Designing a minibinder against a Lapidilactobacillus phospholipase C/D domain

A proline stands out at this binding site, its ring ending a short nonpolar stretch of loop among charged neighbours. It belongs to the target, a phospholipase C/D domain-containing protein from Lapidilactobacillus. All structures and binding effects described here are computed estimates that only experiments could confirm.

Target sequence: MGSRMMHYVIGRTLAKRYHFSDSFLLGAIAPDVQKNMAVPKDVSHFIERDEHGFGDIKLQRFAQQYQRYWNDEFVQGYYCHLIADEVWLQGPINQQARQWPFGSIERDQYVDQHYQDFHSFNAILRDHFQLTPPTFTYQLDYPIQEIEPRFLPALVQDLVADFKDQQQPLKVLTEKQVFDYLDKSIAAYEQTL

Starting binder, 63 residues: MSPNKRRLEEMARRFAAVLGLEYKDVYETMAALIKKFSPDVDLDDFEDFDFDNFDFNDFLLPF

Folding the sequences together gives this model.
């Protein structure tokens, strides 16, 4: 699925365009706090897996669970993140990744190269969008079952650290693939407005 | 027990519970991945492994 920086770009673009607050931006990166919480991503990403382990993002389950808070910009940012992850799962990058059998050496090598390219895209996207490291002042003060708020500062520091990355030659991803993903994710969220 | 070994065991329990997998299988897979990407790590304590820069999800789960 897309990187922290990619989700930040999507969220920041939408927040600028529609005048959303920092709570939307924090929501747009928040599901990735699962790493800081040391849990599987399925919990915060609303993933249900079939008998073969392939995941499906349950957007309607999220919407039903948080309907009382649907107008809160943190919940809308969270929803935006899940939509962007659905665009990724249905897109050509994920299709390319699935060509290698799960558990194979070739797949593990691809995953490693994919993360190296994510580091390069942290630099590419930072420079292309002229981004600065975020300073969030929003504090989550109502229950989001999948998010322990005490870990959100650590997630924000991980995003700040992503700004320090240097570009290297891309190995398995292309700029076209990533920019198309960003555009499609923004458009997909806009269709829900 | 070392803090990092305790962290790995706790993570393996959480992953096994959420994913419906056997703890032992998850732990052994995680330890093998750590050894693969950090071959000098001591498998008795894992103190030289940087957990903050490694995400087990994409190695443990189908896309």
């Amino acid at each position: 699925m897309g990187s922290r920086m990619m989700h930040y770009v999507i969220g920041r673009t939408l927040a600028k365009r529609y005048h959303f607050s920092d709570s939307f931006l924090l929501g747009a990166i928040a599901p990735d706090v699962q790493k800081n919480m040391a849990v599987p991503k399925d919990v915060s990403h609303f993933i249900e897996r079939d008998e073969h382990g392939f995941g499906d993002i349950k957007l309607q389950r999220f919407a039903q669970q948080y309907q009382r808070y649907w107008n809160d910009e943190f919940v809308q940012g969270y929803y935006c993140h899940l939509i962007a992850d659905e665009v990724w799962l249905q897109g050509p990058i994920n299709q390319q990744a699935r060509q290698w059998p799960f558990g194979s050496i070739e797949r593990d090598q691809y995953v490693d190269q994919h993360y190296q390219d994510f580091h390069s895209f942290n630099a590419i996207l930072r420079d292309h969008f002229q981004l600065t490291p975020p300073t969030f002042t929003y504090q989550l003060d109502y229950p989001i079952q999948e998010i322990e708020p005490r870990f959100l500062p650590a997630l924000v520091q991980d995003l700040v650290a992503d700004f320090k990355d240097q570009q290297q030659p891309l190995k398995v991803l292309t700029e076209k693939q990533v920019f198309d993903y960003l555009d499609k994710s923004i458009a997909a969220y806009e269709q829900t407005l | 027990m070392s803090p990092n070994k305790r962290r790995l065991e706790e993570m393996a329990r959480r992953f096994a519970a959420v994913l419906g997998l056997e703890y032992k299988d998850v732990y052994e897979t995680m330890a093998a991945l750590i050894k693969k990407f950090s071959p000098d790590v001591d498998l008795d304590d894992f103190e030289d492994f940087d957990f903050d820069n490694f995400d087990f999800n994409d190695f443990l789960l189908p896309f």

Each trial makes one or more replacements in the incumbent, the best binder design so far.

Problem 1. The binder receives F15M, V18T and F54V. In its first helix, Phe15 rests on target Val39 and Pro40, and Val18 on target Pro40 and Val43; its loop residue Phe54 grazes target Lys35. Is the variant predicted to at least match the incumbent?

Solution. No, it falls short, and the starting design stays. The variant cannot be placed reliably on the target. Thinner nonpolar cover around target Pro40 is a possible cause.

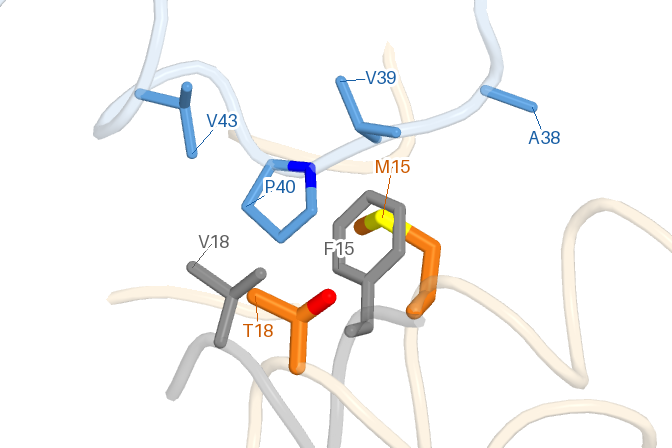
F15M and V18T near target Val39, Pro40 and Val43, with old side chains gray, new ones orange and target residues blue. Each close-up shows one of several predicted models, with close polar atoms joined by dashes; a bond that most other predictions lack is treated as absent in the text.

Problem 2. D52N neutralizes a binder loop aspartate whose backbone hydrogen-bonds to target Lys35. Which is predicted to bind more tightly, variant or incumbent?

Solution. Neither; they look equivalent, so the replacement is set aside. The new asparagine lies against target Asp158, its backbone bonding to target Arg4. Binder Arg7 and Asn53 gain hydrogen bonds to target Lys35 and Arg4, respectively, with no apparent net benefit.

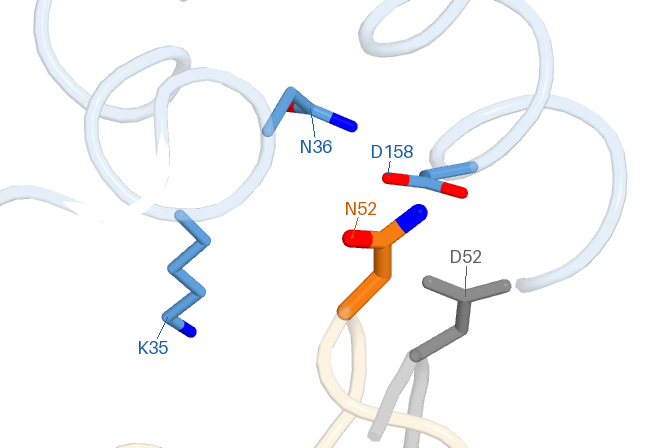
D52N beside target Lys35, Asn36 and Asp158.

Problem 3. This trial combines F15N, D55N and F63Y. Binder Phe15 covers target Val39 and Pro40. In the binder's tail, Asp55 brushes target Gln34, Lys35 and Tyr115, and Phe63 skims target Phe54, Gly55, Asn94 and Arg98. Does the combination raise, lower or preserve predicted binding?

Solution. It lowers it and is dropped. No dependable bound structure emerges. A small polar asparagine may suit the valine and proline poorly, though the other replacements could contribute.

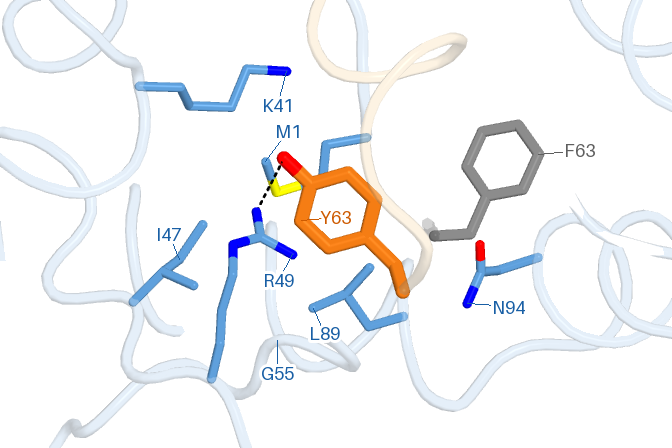
F63Y among target Met1, Ile47, Leu89 and Asn94.

Problem 4. Consider F15I, V18W and F37N. Binder Phe15 and Val18 share target Pro40, while Phe37, in the binder's second helix, leans on target Asp112. Do these replacements make the modelled binder less effective?

Solution. Yes, less effective, and the incumbent stays. The variant's position is uncertain. Tryptophan might crowd the proline, or the loss of two phenyl rings might leave gaps.

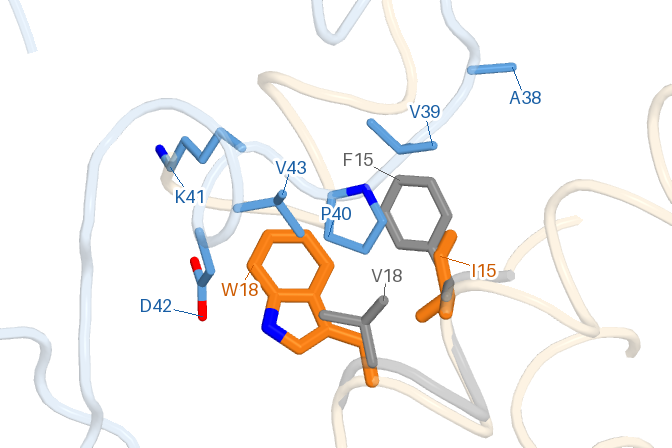
V18W and F15I, laid onto the earlier design's pose, near target Val39, Pro40 and Val43.

Problem 5. N53E and F59L alter the binder's tail, where Asn53 lightly touches target Lys35 and Phe59 sits against target Asp108 and Val111. We need predicted binding at least as good as the incumbent's. Does this variant clear that bar?

Solution. No, it falls short and is discarded, with no trustworthy placement. Leucine may cover target Val111 less fully than a broad ring does, and the added negative charge may also matter.

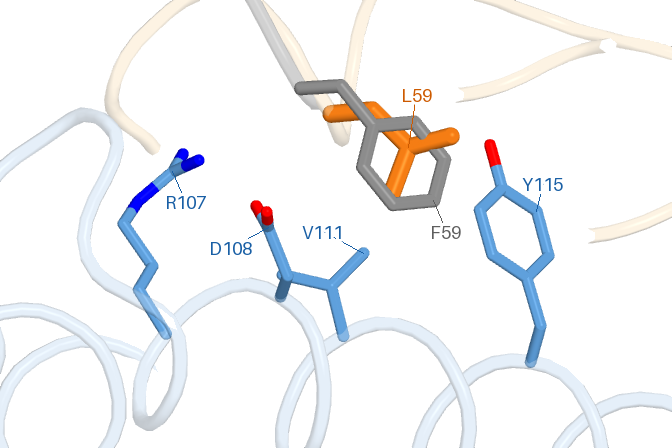
F59L beside target Arg107, Asp108, Val111 and Tyr115.

Problem 6. Next come M11F, F15Y and E22D. Binder Met11 just reaches target Ala38, binder Phe15 covers target Val39 and Pro40, and binder Glu22, in a loop, has no lasting contact. Which design has the tighter computed binding?

Solution. Neither; they look alike, and the incumbent remains. Binder Phe11 settles on target Ala38, and binder Tyr15 keeps the old ring's partners, suggesting that either aromatic fits there. Binder Asp52 also comes near the like-charged target Asp158.

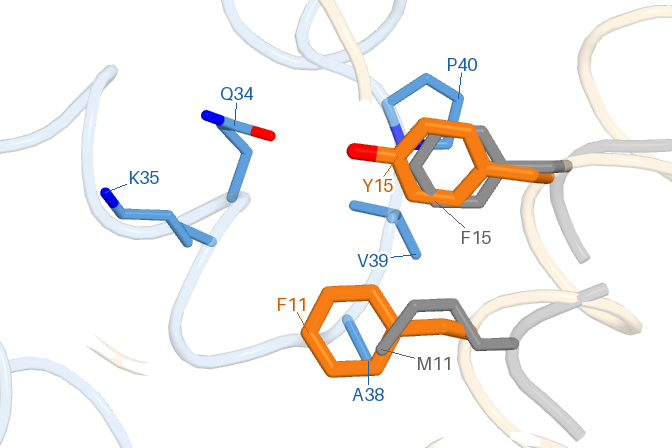
F15Y and M11F along target Ala38, Val39 and Pro40.

Problem 7. K36R accompanies L61R. Lys36, in the binder's second helix, forms a salt bridge with target Asp108, and Leu61, in its tail, lies against target Arg49. Is predicted binding raised, lowered or preserved?

Solution. It is lowered, so the pair is rejected. The complex is too uncertain to show new contacts, but placing an arginine beside target Arg49 plausibly causes repulsion.

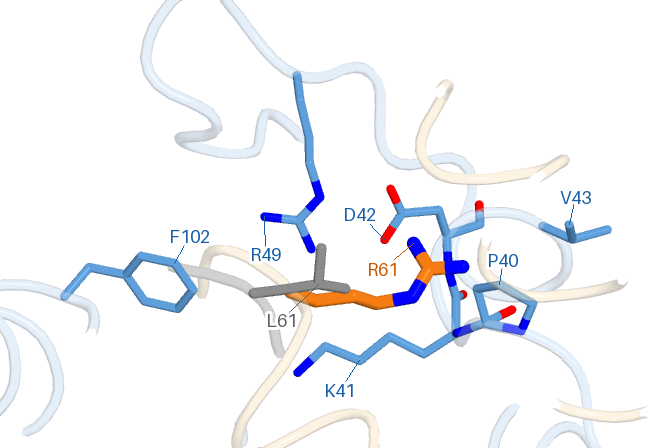
L61R, laid onto the earlier design's pose, near target Asp42, Arg49 and Phe102.

Problem 8. K36R now accompanies N57D. Binder Lys36 pairs with target Asp108. Binder Asn57, in the tail, touches target Pro40 and Lys41 and hydrogen-bonds to target Gln34 and the Lys41 backbone. Is the variant expected to bind less effectively?

Solution. No, more effectively, and it becomes the incumbent. Binder Arg36 keeps the salt bridge and also presses against target Asp108. Binder Asp57 gives up only the bond to target Gln34, while binder Arg14 and Phe15 reach target Ala38. Arginine's broader tip and a negative charge near target Lys41 could both help; neither is tested alone.

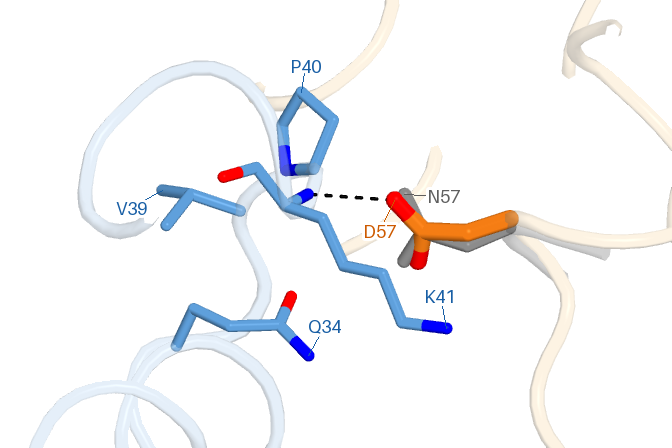
N57D beside target Gln34, Pro40 and Lys41.

Problem 9. Take F15Y, L43P and L61F. Binder Phe15 spans target Ala38 to Pro40, binder Leu43 sits in a loop without a regular target partner, and binder Leu61 meets target Arg49. Does predicted binding at least equal the incumbent's?

Solution. Yes, it surpasses it, and all three replacements carry forward. Binder Tyr15 keeps the same partners, and binder Phe61 adds a backbone hydrogen bond to target Arg107. Binder Phe37 reaches target Asp108, binder Phe63 trades target Met1 for Ala97 and Arg107, and binder Pro62 loses its backbone bonds. The gain may reflect a resettled tail.

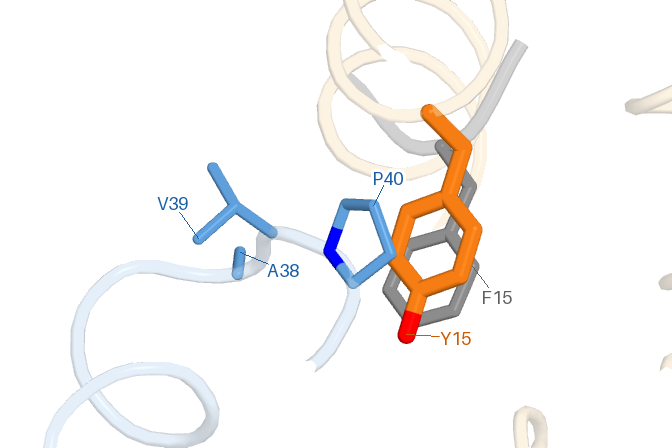
F15Y against target Ala38, Val39 and Pro40.

Problem 10. This trial makes V18I, D58W and F59K. Binder Val18 touches target Pro40 and Val43. Binder Asp58 forms a salt bridge with target Lys41 and hydrogen bonds with target Tyr115 and Arg107, while binder Phe59 covers target Asp108 and Val111. Which is modelled to bind more tightly, variant or incumbent?

Solution. The incumbent, by a wide margin. The variant finds no convincing bound position. Tryptophan cannot reproduce the salt bridge, and lysine brings charge to a valine surface, so the tail probably loses its anchoring.

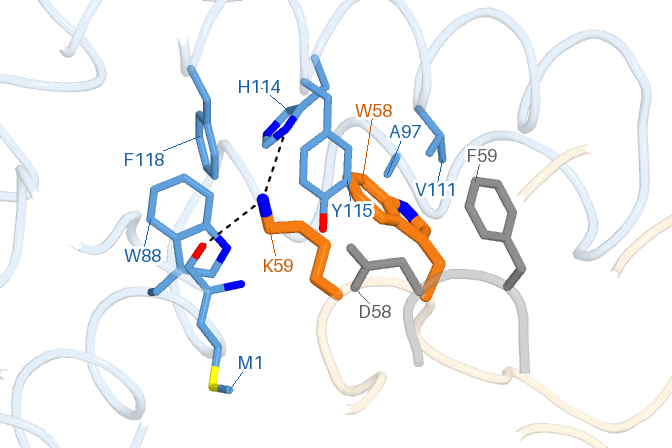
D58W and F59K near target Val111, His114 and Tyr115.

Problem 11. F63V shrinks the binder's terminal residue, which contacts target Ala97, Arg107 and Val111 and bonds through its backbone to target Arg98. Does it raise, lower or preserve computed binding?

Solution. It preserves it, and the incumbent stays. The valine keeps the backbone bond and rests on target Asn94, so the ring appears dispensable here.

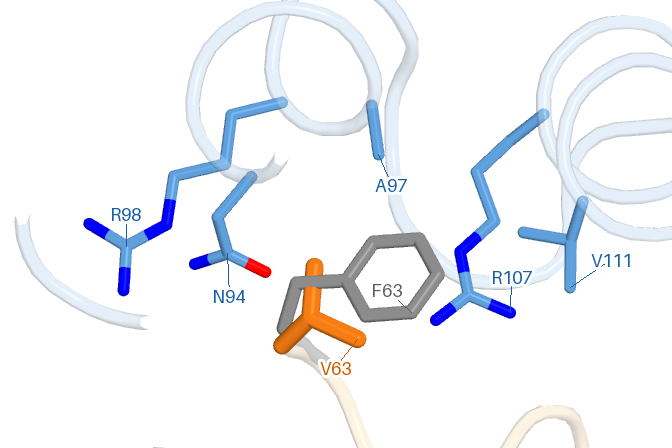
F63V among target Asn94, Ala97, Arg98 and Arg107.

Problem 12. T29K puts a positive charge in the binder's second helix, where Thr29 makes no consistent target contact. Does it render the binder less effective in the prediction?

Solution. No, more effective, and it is adopted. Binder Pro62 regains backbone bonds to target Arg49 and Gly55, and binder Phe59 reaches target Asp112, while binder Phe37, Phe61 and Phe63 give up some recently gained contacts. The lysine itself has no stable partner, so direct contact does not explain the gain. Longer-range attraction to the acidic target helix is one possibility.

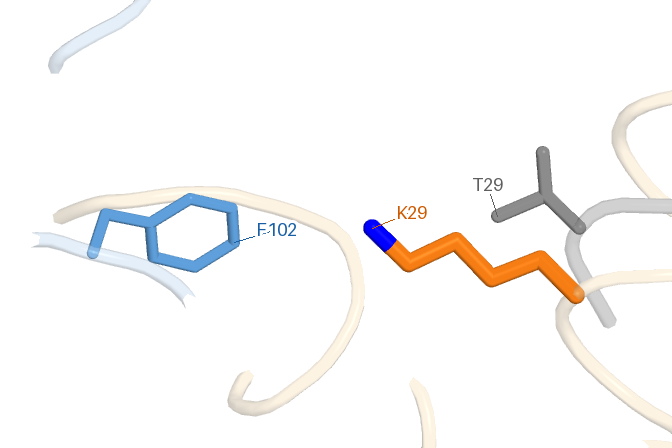
T29K with target Phe102.

Problem 13. Try F59Y with P62F. Binder Phe59 covers target Asp108, Val111 and Asp112. Binder Pro62 nestles against target Gly53, Phe54 and Phe102, with backbone bonds to target Arg49 and Gly55. Is the variant expected to be at least as good as the incumbent?

Solution. No, it falls short and is dropped. Binder Tyr59 bonds to the backbone of target Asp112, and binder Phe63 to target Arg98, but binder Phe62 loses target Gly53 and the Arg49 bond. Proline's rigid ring may hold the tail in a more suitable shape, although the tyrosine could share the blame.

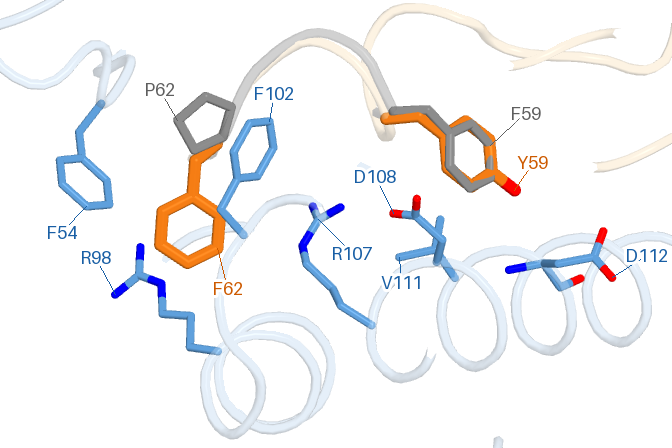
P62F and F59Y near target Phe54, Phe102, Val111 and Asp112.

Problem 14. D52E, D57G and F63L all alter the binder's tail. Its Asp52 bonds to target Lys35 near target Asp158, its Asp57 holds target Lys41, and its Phe63 now lies on target Met1, Ile47 and Leu89. Which design is predicted to bind more tightly?

Solution. The incumbent, by far. Binder Glu52 and Leu63 keep most of the old contacts, but binder Gly57 disengages, and other binder residues lose contacts with target Lys35, Ala38 and Tyr115. Flexible glycine loosening the tail is a likely explanation, though this trial does not isolate it.

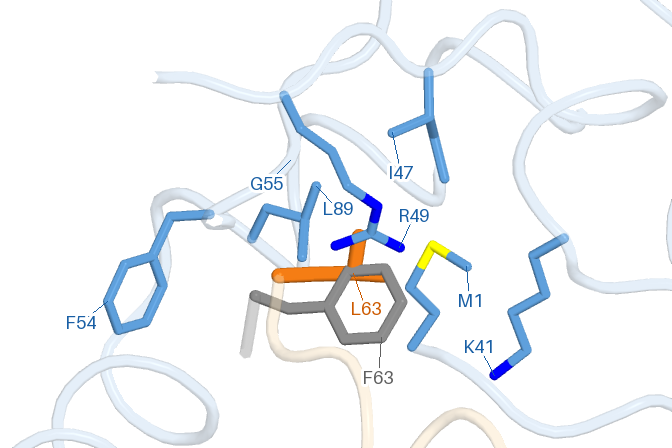
F63L among target Met1, Ile47, Gly55 and Leu89.

Problem 15. Consider M11F, D48G and F61L. Binder Met11 touches target Ala38, binder Asp48 is a loop residue without a persistent contact, and binder Phe61 lies on target Arg49. Is predicted binding raised, lowered or preserved?

Solution. It is raised, and all three are kept. Binder Phe11 and Leu61 retain those partners. Binder Glu10 reaches target Ala38, and binder Phe37 returns to target Asp108. Binder Arg36 exchanges its packing there for a hydrogen bond to the backbone of target Ile105, while binder Asp52 loses its bond to target Lys35. Better seating of both helices may account for the gain.

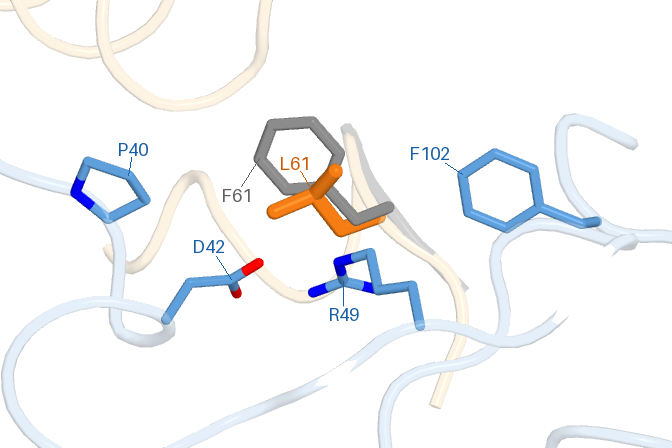
F61L beside target Asp42, Arg49 and Phe102.

The best design carries M11F, F15Y, T29K, K36R, L43P, D48G and N57D, and is predicted to bind far better than the start, with a confidently modelled interface.

Final sequence: MSPNKRRLEEFARRYAAVLGLEYKDVYEKMAALIKRFSPDVDPDDFEGFDFDNFDFDDFLLPF

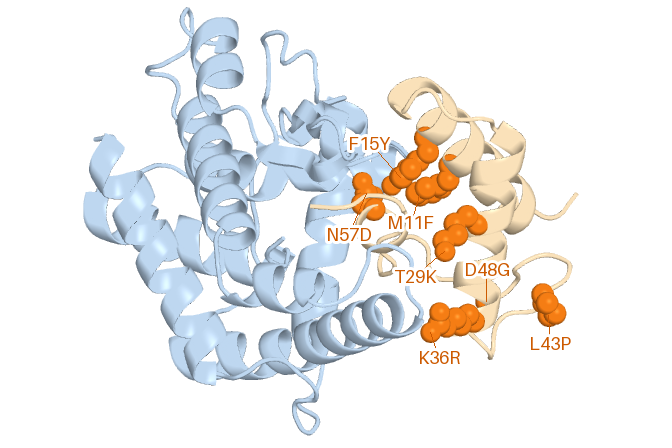
The final complex, with the target pale blue, the binder pale orange and side chains that differ from the start as orange spheres.

Over target Ala38, Val39 and Pro40, the predictions favor a largely nonpolar binder helix: methionine or phenylalanine at position 11, phenylalanine or tyrosine at 15, and the retained Val18 and Leu19. Facing target Asp108, they favor positive charge, with binder Lys29 and Arg36 both forming salt bridges to it in the final model.

In the binder's tail, they favor aspartates at 55, 57 and 58 around target Lys41 and Tyr115, phenylalanine at 59 over target Val111, leucine or phenylalanine at 61 against target Arg49, and proline at 62 beside target Phe54 and Phe102. Binder positions 52 and 63 each tolerate a substitute. The predictions argue against a nonaromatic residue at 15, glycine at 57, bulk at 58 or 62, and positive charge at 59 or 61, though each of these cautions is inferred from replacements made in combination.